Client: My target is a DUF2693 domain-containing protein from Rikenellaceae: MKRNDLQMIMRRAWTIARTTGKTFNICLVKAWSLYRLTQRMRAGVVRFAYEKADGTLRRAAGTLHEVAATIKGTGRPNDALTIRYYDVEADGWRSFKVENFVTVY

The starting binder is a nanobody: QVKLEESGGGLVQAGRSLRLSCAASEHGSGAALLGWFRQAPGKERESVAVILVRFDLPSYADSVKGRFTISRDNAKKTLYLQMNSLKPEDTAVYYCAAIFLGEGVRFSWGQGTQVTVSS

Predicted starting complex, target first:
């Protein structure tokens, strides 16, 4: 695991803690899950769920595999606030706030 | 399994300093992070400071930035928390933790040391 990966995990954990007020244990578990999700999405399509802004659940089939080059290298890296992914069912890019992540299934 | 033993807590007046120590077993070198956490009465345990072991890279809760410093002494297998300019709101049981990243996240906790800051 690279230095930048660990730094992003930590930034996300602190972001979730500041946003939700939840304990760091819970926030770090979620940040680690998001790291694993992004690693798996670089290798293929992953099914996962998150809460939309209106509180309803979105079930997504998302990937980062071979789509970064196709999307013209839009250049916005994932950051501590959001996860961006290509939604293969919606045929387009979507994003969600890190604190709204629910699970991989 | 890593064993963690905290020391250095006590009663101190506001504005003063304390240094907490945490002795770790030799097997604690497998942790991805080491950290200090605290729990005040009636509140949930919160992170204070964590350090990325491999890169010696610290991060801090906003409430302690500039006042607290996390550090390590590899020769002694010891984690430190230097706490300066202490405030009554810093009163808590302070825990040392080793954090392992694998299939999930696993925490190993010390027993805790009480820090009480009087006004």
């Amino acid at each position: 695991m690279k230095r930048n990966d660990l730094q992003m995990i930590m930034r996300r954990a602190w972001t979730i803690a500041r946003t939700t007020g939840k304990t760091f244990n819970i926030c770090l578990v979620k940040a680690w899950s998001l790291y694993r999700l992004t690693q798996r999405m670089r290798a293929g399509v992953v099914r996962f769920a998150y809460e939309k802004a209106d509180g309803t659940l979105r079930r997504a089939a998302g990937t980062l595999h071979e789509v970064a080059a196709t999307i013209k290298g839009t250049g916005r890296p994932n950051d501590a606030l959001t996860i961006r992914y290509y939604d293969v069912e919606a045929d387009g890019w979507r994003s969600f706030k890190v604190e709204n992540f629910v699970t991989v299934y | 399994q890593v064993k963690l033993e905290e020391s250095g807590g006590g009663l101190v007046q506001a504005g003063r300093s304390l240094r907490l120590s945490c002795a770790a077993s030799e097997h604690g070198s497998g942790a991805a992070l080491l950290g200090w956490f605290r729990q005040a009465p009636g509140k949930e345990r919160e992170s204070v400071a964590v350090i990325l072991v491999r890169f010696d890279l610290p991060s801090y809760a906003d409430s302690v930035k500039g006042r607290f410093t996390i550090s390590r002494d590899n020769a002694k297998k010891t984690l430190y928390l230097q706490m300066n300019s202490l405030k009554p709101e810093d009163t808590a049981v302070y825990y040392c933790a080793a954090i392992f990243l694998g299939e999930g996240v696993r925490f190993s906790w010390g027993q805790g040391t009480q820090v009480t800051v009087s006004s």

Where do they meet?

Consultant: On a mostly helical surface. The nanobody's CDR1 and CDR2 cover target L6, Q7 and M10, its framework meets target W14 and F24, and CDR3 reaches target N25, L28, W32 and R36. Numbering is sequential along each chain, without an antibody scheme. All structures and binding effects here are computed, not measured.

Client: Binder L33 in CDR1 rests against target M10. After L33->F, how well should it bind?

Consultant: Better, by prediction, making this the current lead. F33 still touches target M10 and may fill the space more fully, although binder L52 loses target M10 and binder F55 loses target L6.

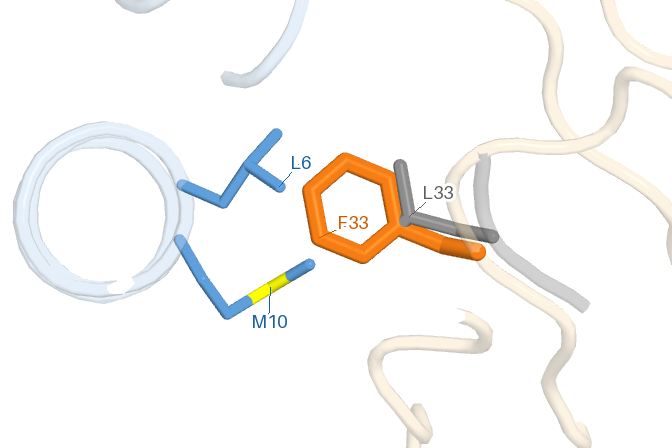
L33->F beside target L6 and M10, with the old side chain gray, the new one orange and target residues blue. Each close-up shows one of several predicted models, with close polar atoms joined by dashes; the text counts only contacts that most of the models share.

Client: The backbone of G102 in CDR3 hydrogen-bonds to target W32. Verdict on G102->P?

Consultant: Detrimental in the prediction. That bond disappears, as does the one from binder E103's backbone to target R36. Proline's rigid ring probably distorts the loop.

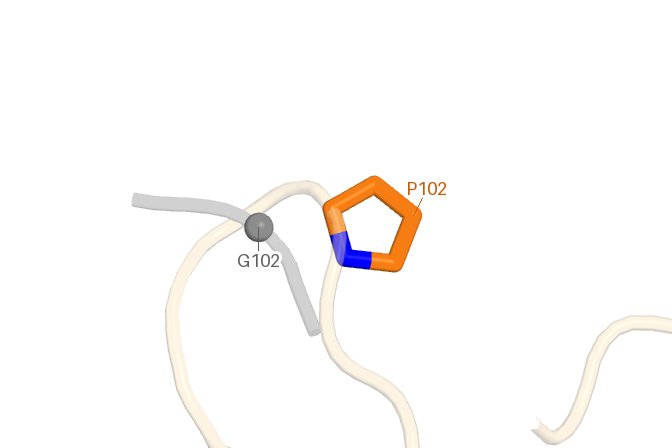
G102->P, with no target residue close enough to draw.

Client: L57 in CDR2 touches target R3 and Q7. How does L57->I affect the bound state?

Consultant: It is predicted to be stabilised, so the substitution stays. I57 keeps only target Q7, but binder V50 gains target W14 and binder S59 gains target M10. Branching nearer the backbone may settle these neighbours.

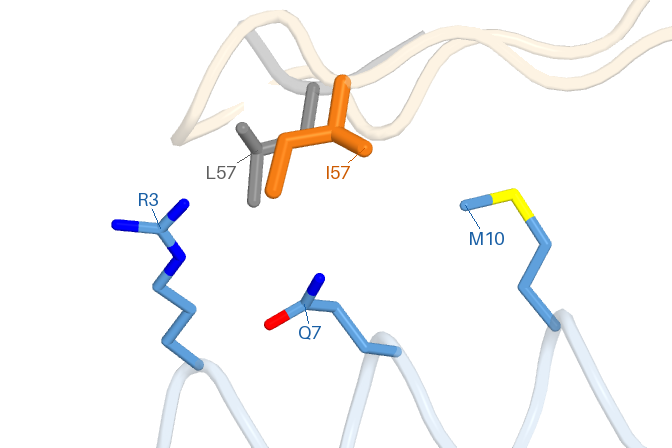
L57->I beside target R3, Q7 and M10.

Client: G104 in CDR3 grazes target W32 and R36. Should G104->M bind less well than the current lead?

Consultant: No, about equal binding is expected, and glycine stays. Methionine finds no lasting contact, so its bulk apparently goes unused.

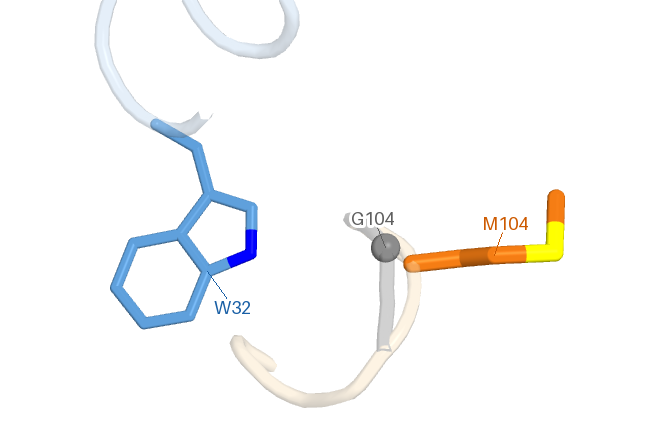
G104->M near target W32.

Client: L101 in CDR3 lies against target W32. Is L101->I expected to increase affinity?

Consultant: No, a large decrease is expected. Isoleucine still touches that tryptophan, but binder G102 and E103 lose their backbone bonds to target W32 and R36. The shifted branch may displace the loop.

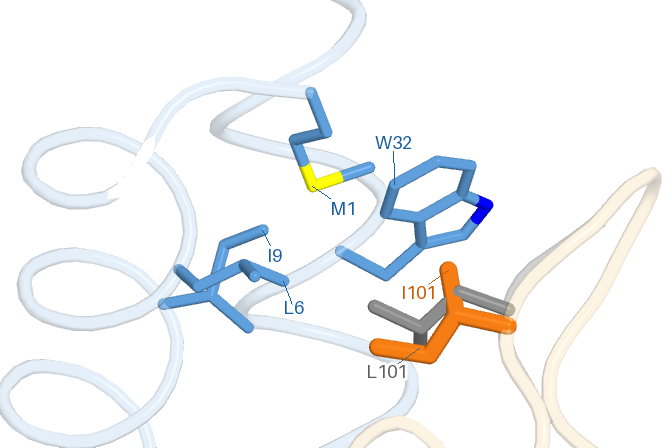
L101->I among target M1, L6, I9 and W32.

Client: Binder F33 now contacts target I9 and M10. Does reverting it, F33->L, improve recognition?

Consultant: No, predicted recognition worsens. Binder L52 and F55 recover their earlier contacts, but leucine misses target I9 and binder S59 loses target M10. The ring's reach into this hydrophobic patch seems valuable.

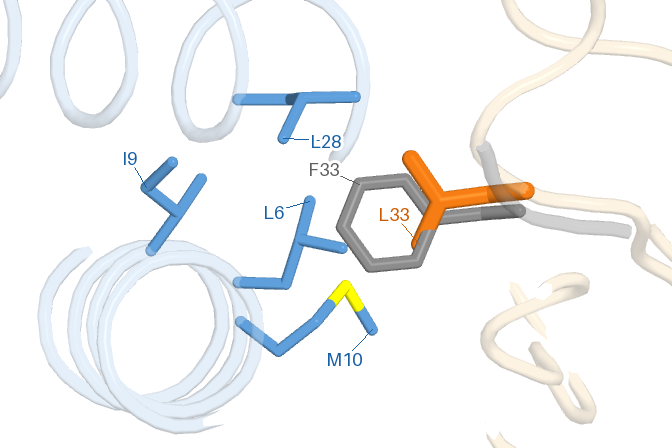
F33->L among target L6, I9, M10 and L28.

Client: F55 in CDR2 leans on target R3. How does the design fare after F55->E?

Consultant: It is predicted to bind about as well as before, so F55 remains. Glutamate touches the arginine without forming a salt bridge. New packing by binder F33 and L52 may offset losses elsewhere, including binder R54's hydrogen bond to the backbone of target M1.

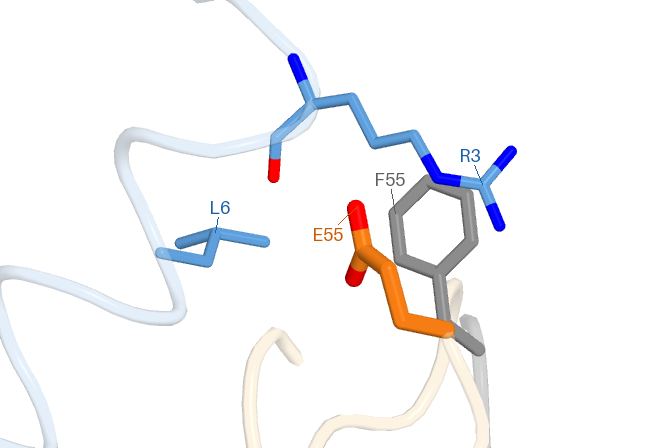
F55->E beside target R3 and L6.

Client: F107 in CDR3 covers target N25 and L28. Verdict on F107->G?

Consultant: Neutral, as modelled, and not adopted. Both contacts go, and nearby packing rearranges. A new hydrogen bond from binder S47 to the backbone of target F24 may help compensate.

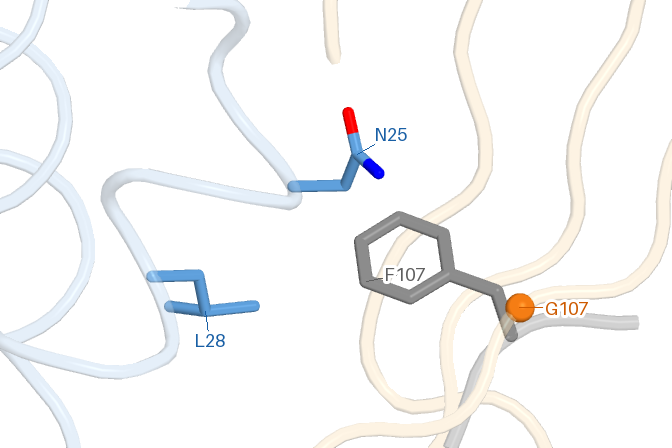
F107->G beside target N25 and L28.

Client: Back at binder F55, against target R3, what does F55->T do to the bound state?

Consultant: Its predicted stability is essentially unaltered, so the current lead stands. Threonine makes no persistent contact, and its neighbours shift as they do with glutamate, suggesting the ring is dispensable.

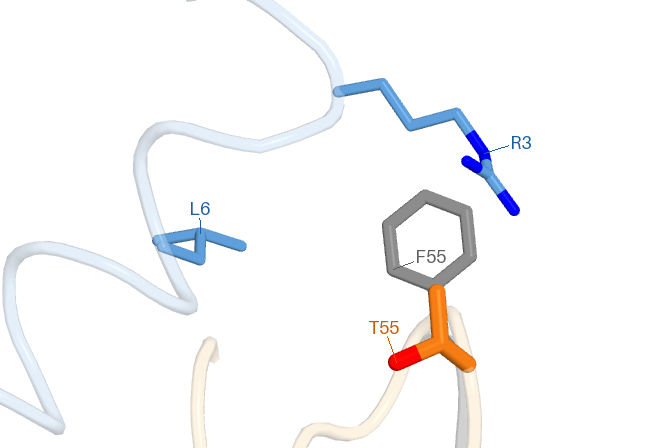
F55->T near target R3 and L6.

Client: L101->M also replaces the binder leucine against target W32. Should it bind less well than the current lead?

Consultant: Yes, far less well, by prediction. Methionine still meets that tryptophan, and the contacts don't explain the drop. Leucine's particular shape may matter.

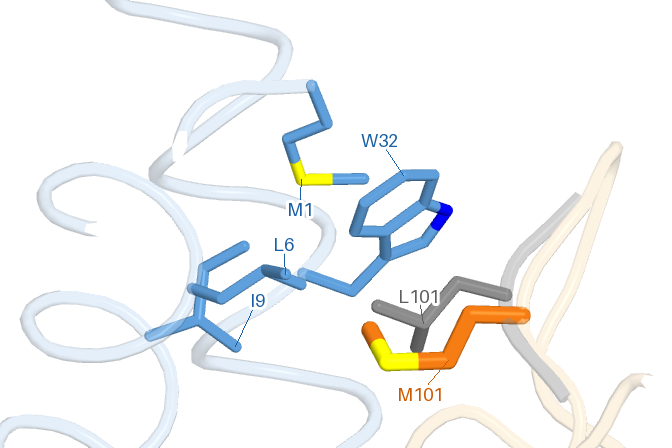
L101->M among target M1, L6, I9 and W32.

Client: Is F107->H, changing the binder's ring over target N25 and L28, expected to raise affinity?

Consultant: No real change is expected, so F107 stays. Histidine only brushes target N25, but binder S47 gains the same bond as with glycine, perhaps compensating again.

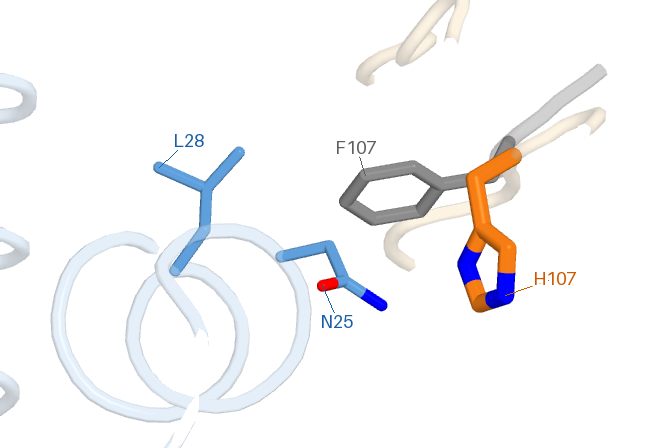
F107->H beside target N25 and L28.

Client: Does F107->Y, adding a hydroxyl to that same ring, improve recognition?

Consultant: No, modelled recognition worsens. Tyrosine touches and hydrogen-bonds to target N25 but leaves target L28. It may sacrifice hydrophobic contact without the rearrangement that smaller residues allow.

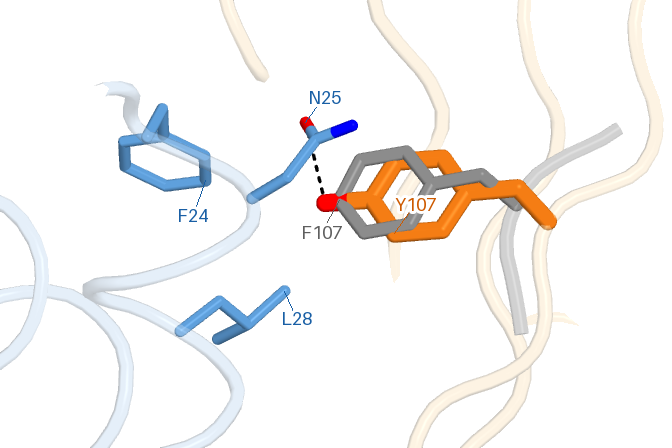
F107->Y beside target F24, N25 and L28.

Client: I99 in CDR3 sits against target L28. How well should the nanobody bind after I99->K?

Consultant: Much less well, the prediction says. The binder adopts a different pose, with lysine against target I71, Y86 and D91, forming a salt bridge to that aspartate. The original hydrophobic site probably cannot accommodate a charge.

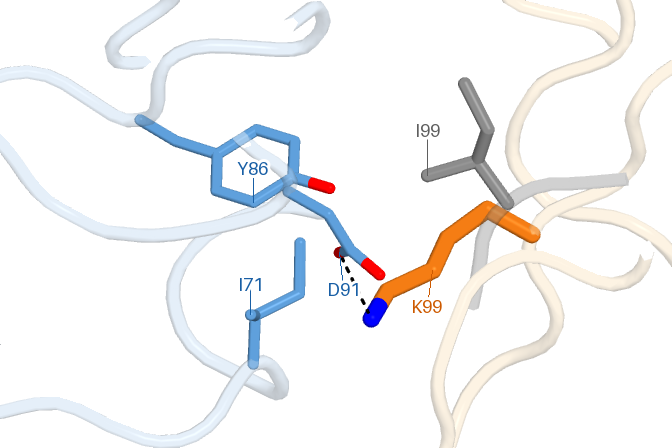
I99->K near target I71, Y86 and D91, with the old binder laid onto the new pose.

Client: Binder F33 touches target I9 and M10. Your verdict on F33->W?

Consultant: Predicted to be neutral, so phenylalanine remains. Tryptophan additionally reaches target L6, but binder V50 loses target W14 and F24, and binder S59 loses target M10. The gain and losses plausibly cancel.

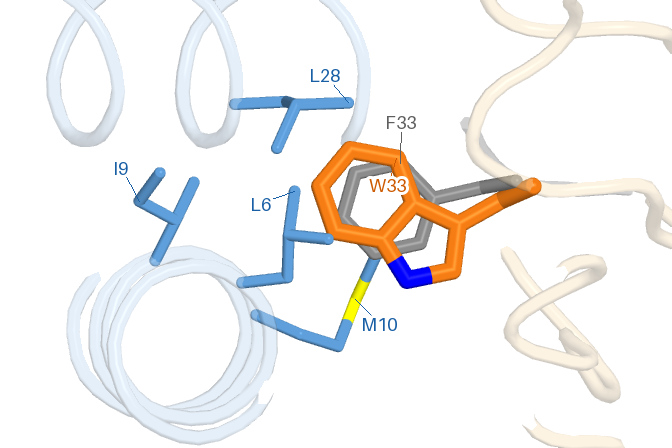
F33->W among target L6, I9, M10 and L28.

Client: L52 in CDR2 contacts target L6. How would you characterise the impact of L52->I?

Consultant: The modelled bound state is stabilised, and this becomes the current lead. I52 touches target L6 and Q7, while binder F33 and F55 also close on L6. Snugger packing there seemingly outweighs binder V50 losing target W14 and binder S59 losing target M10.

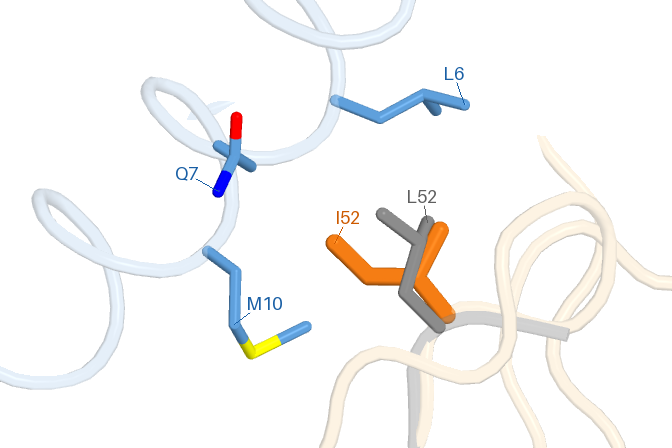
L52->I beside target L6, Q7 and M10.

Client: Binder G104 now just skims target W32. Should G104->A weaken binding?

Consultant: No, it is predicted to bind about as well, and glycine stays. Like methionine, alanine makes no stable contact, suggesting a side chain here has little to grip.

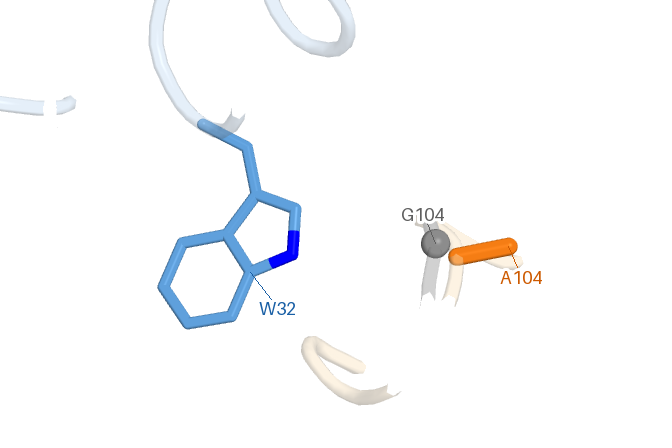
G104->A near target W32.

Client: Is L101->E, at the binder leucine on target W32, expected to increase affinity?

Consultant: No, a steep decrease is expected. Glutamate keeps that contact and binder F33 also reaches W32, but F33 leaves target I9 and binder G102 loses its backbone bond. A carboxylate probably suits these nonpolar surroundings poorly.

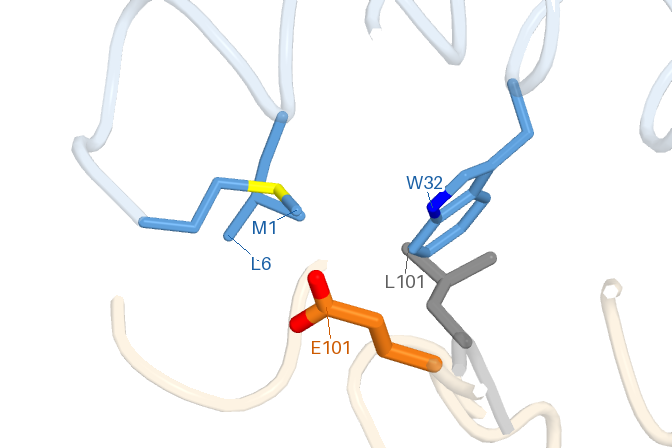
L101->E among target M1, L6 and W32.

Client: E103 in CDR3 bonds through its backbone to target R36. Does E103->Q improve recognition?

Consultant: No, predicted recognition is essentially unaffected, so glutamate remains. Glutamine keeps the backbone bond and adds a side-chain hydrogen bond to that arginine, perhaps merely replacing the lost charge attraction.

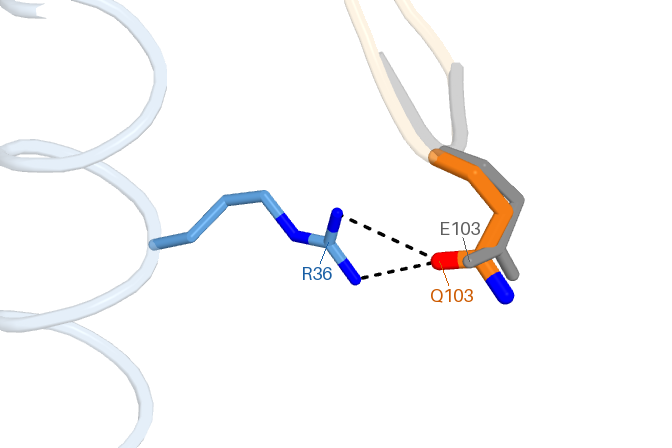
E103->Q beside target R36.

Client: Binder G102 has that backbone bond to target W32. How does the design fare after G102->A?

Consultant: About as well as before, by prediction, and glycine stays. The bond survives, so the loop apparently tolerates a methyl group more easily than proline's ring.

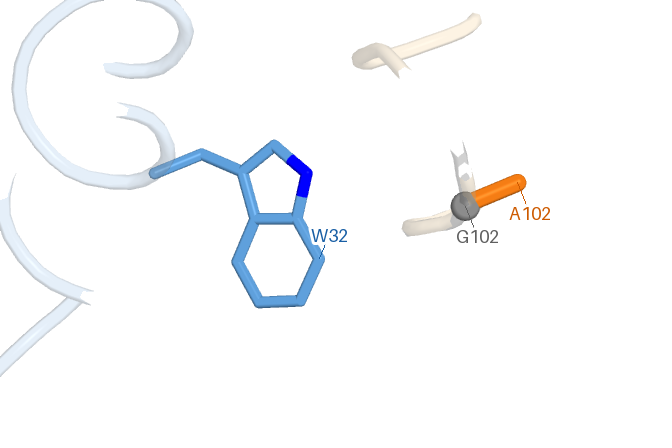
G102->A beside target W32.

Client: Which design comes out best overall?

Consultant: The one carrying L33->F, L52->I and L57->I: QVKLEESGGGLVQAGRSLRLSCAASEHGSGAAFLGWFRQAPGKERESVAVIIVRFDIPSYADSVKGRFTISRDNAKKTLYLQMNSLKPEDTAVYYCAAIFLGEGVRFSWGQGTQVTVSS

It is predicted to bind far better than the starting nanobody, with a confidently modelled interface.

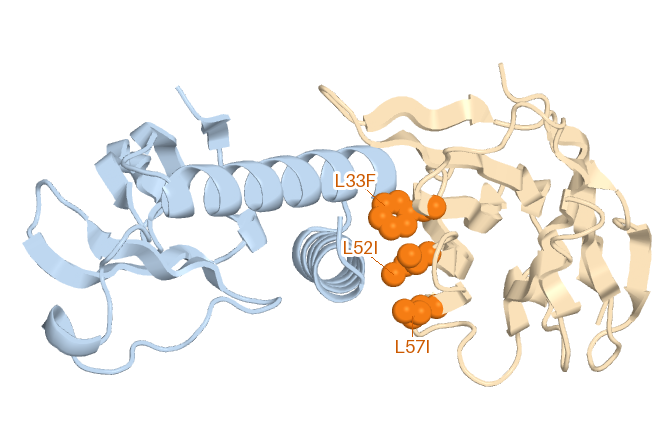
The whole final complex, with the target pale blue, the binder pale orange and the side chains that differ from the start as orange spheres.

Client: So what does this target want from a binder?

Consultant: The predictions favor close hydrophobic packing along the target helix bearing L6, Q7, I9 and M10. That means isoleucine at binder positions 52 and 57, and an aromatic ring at 33, where phenylalanine suffices. In CDR3 they favor nonpolar I99 against target L28, leucine at 101 against target W32, and a backbone at 102 and 103 that can hydrogen-bond to target W32 and R36. The framework covers target W14 and F24, though no substitution tests those framework positions.

Binder positions 55 and 104 look tolerant, as does 107 towards smaller residues. The predictions argue against lysine at 99, proline at 102, tyrosine at 107, and replacing L101, even with something as similar as isoleucine or methionine.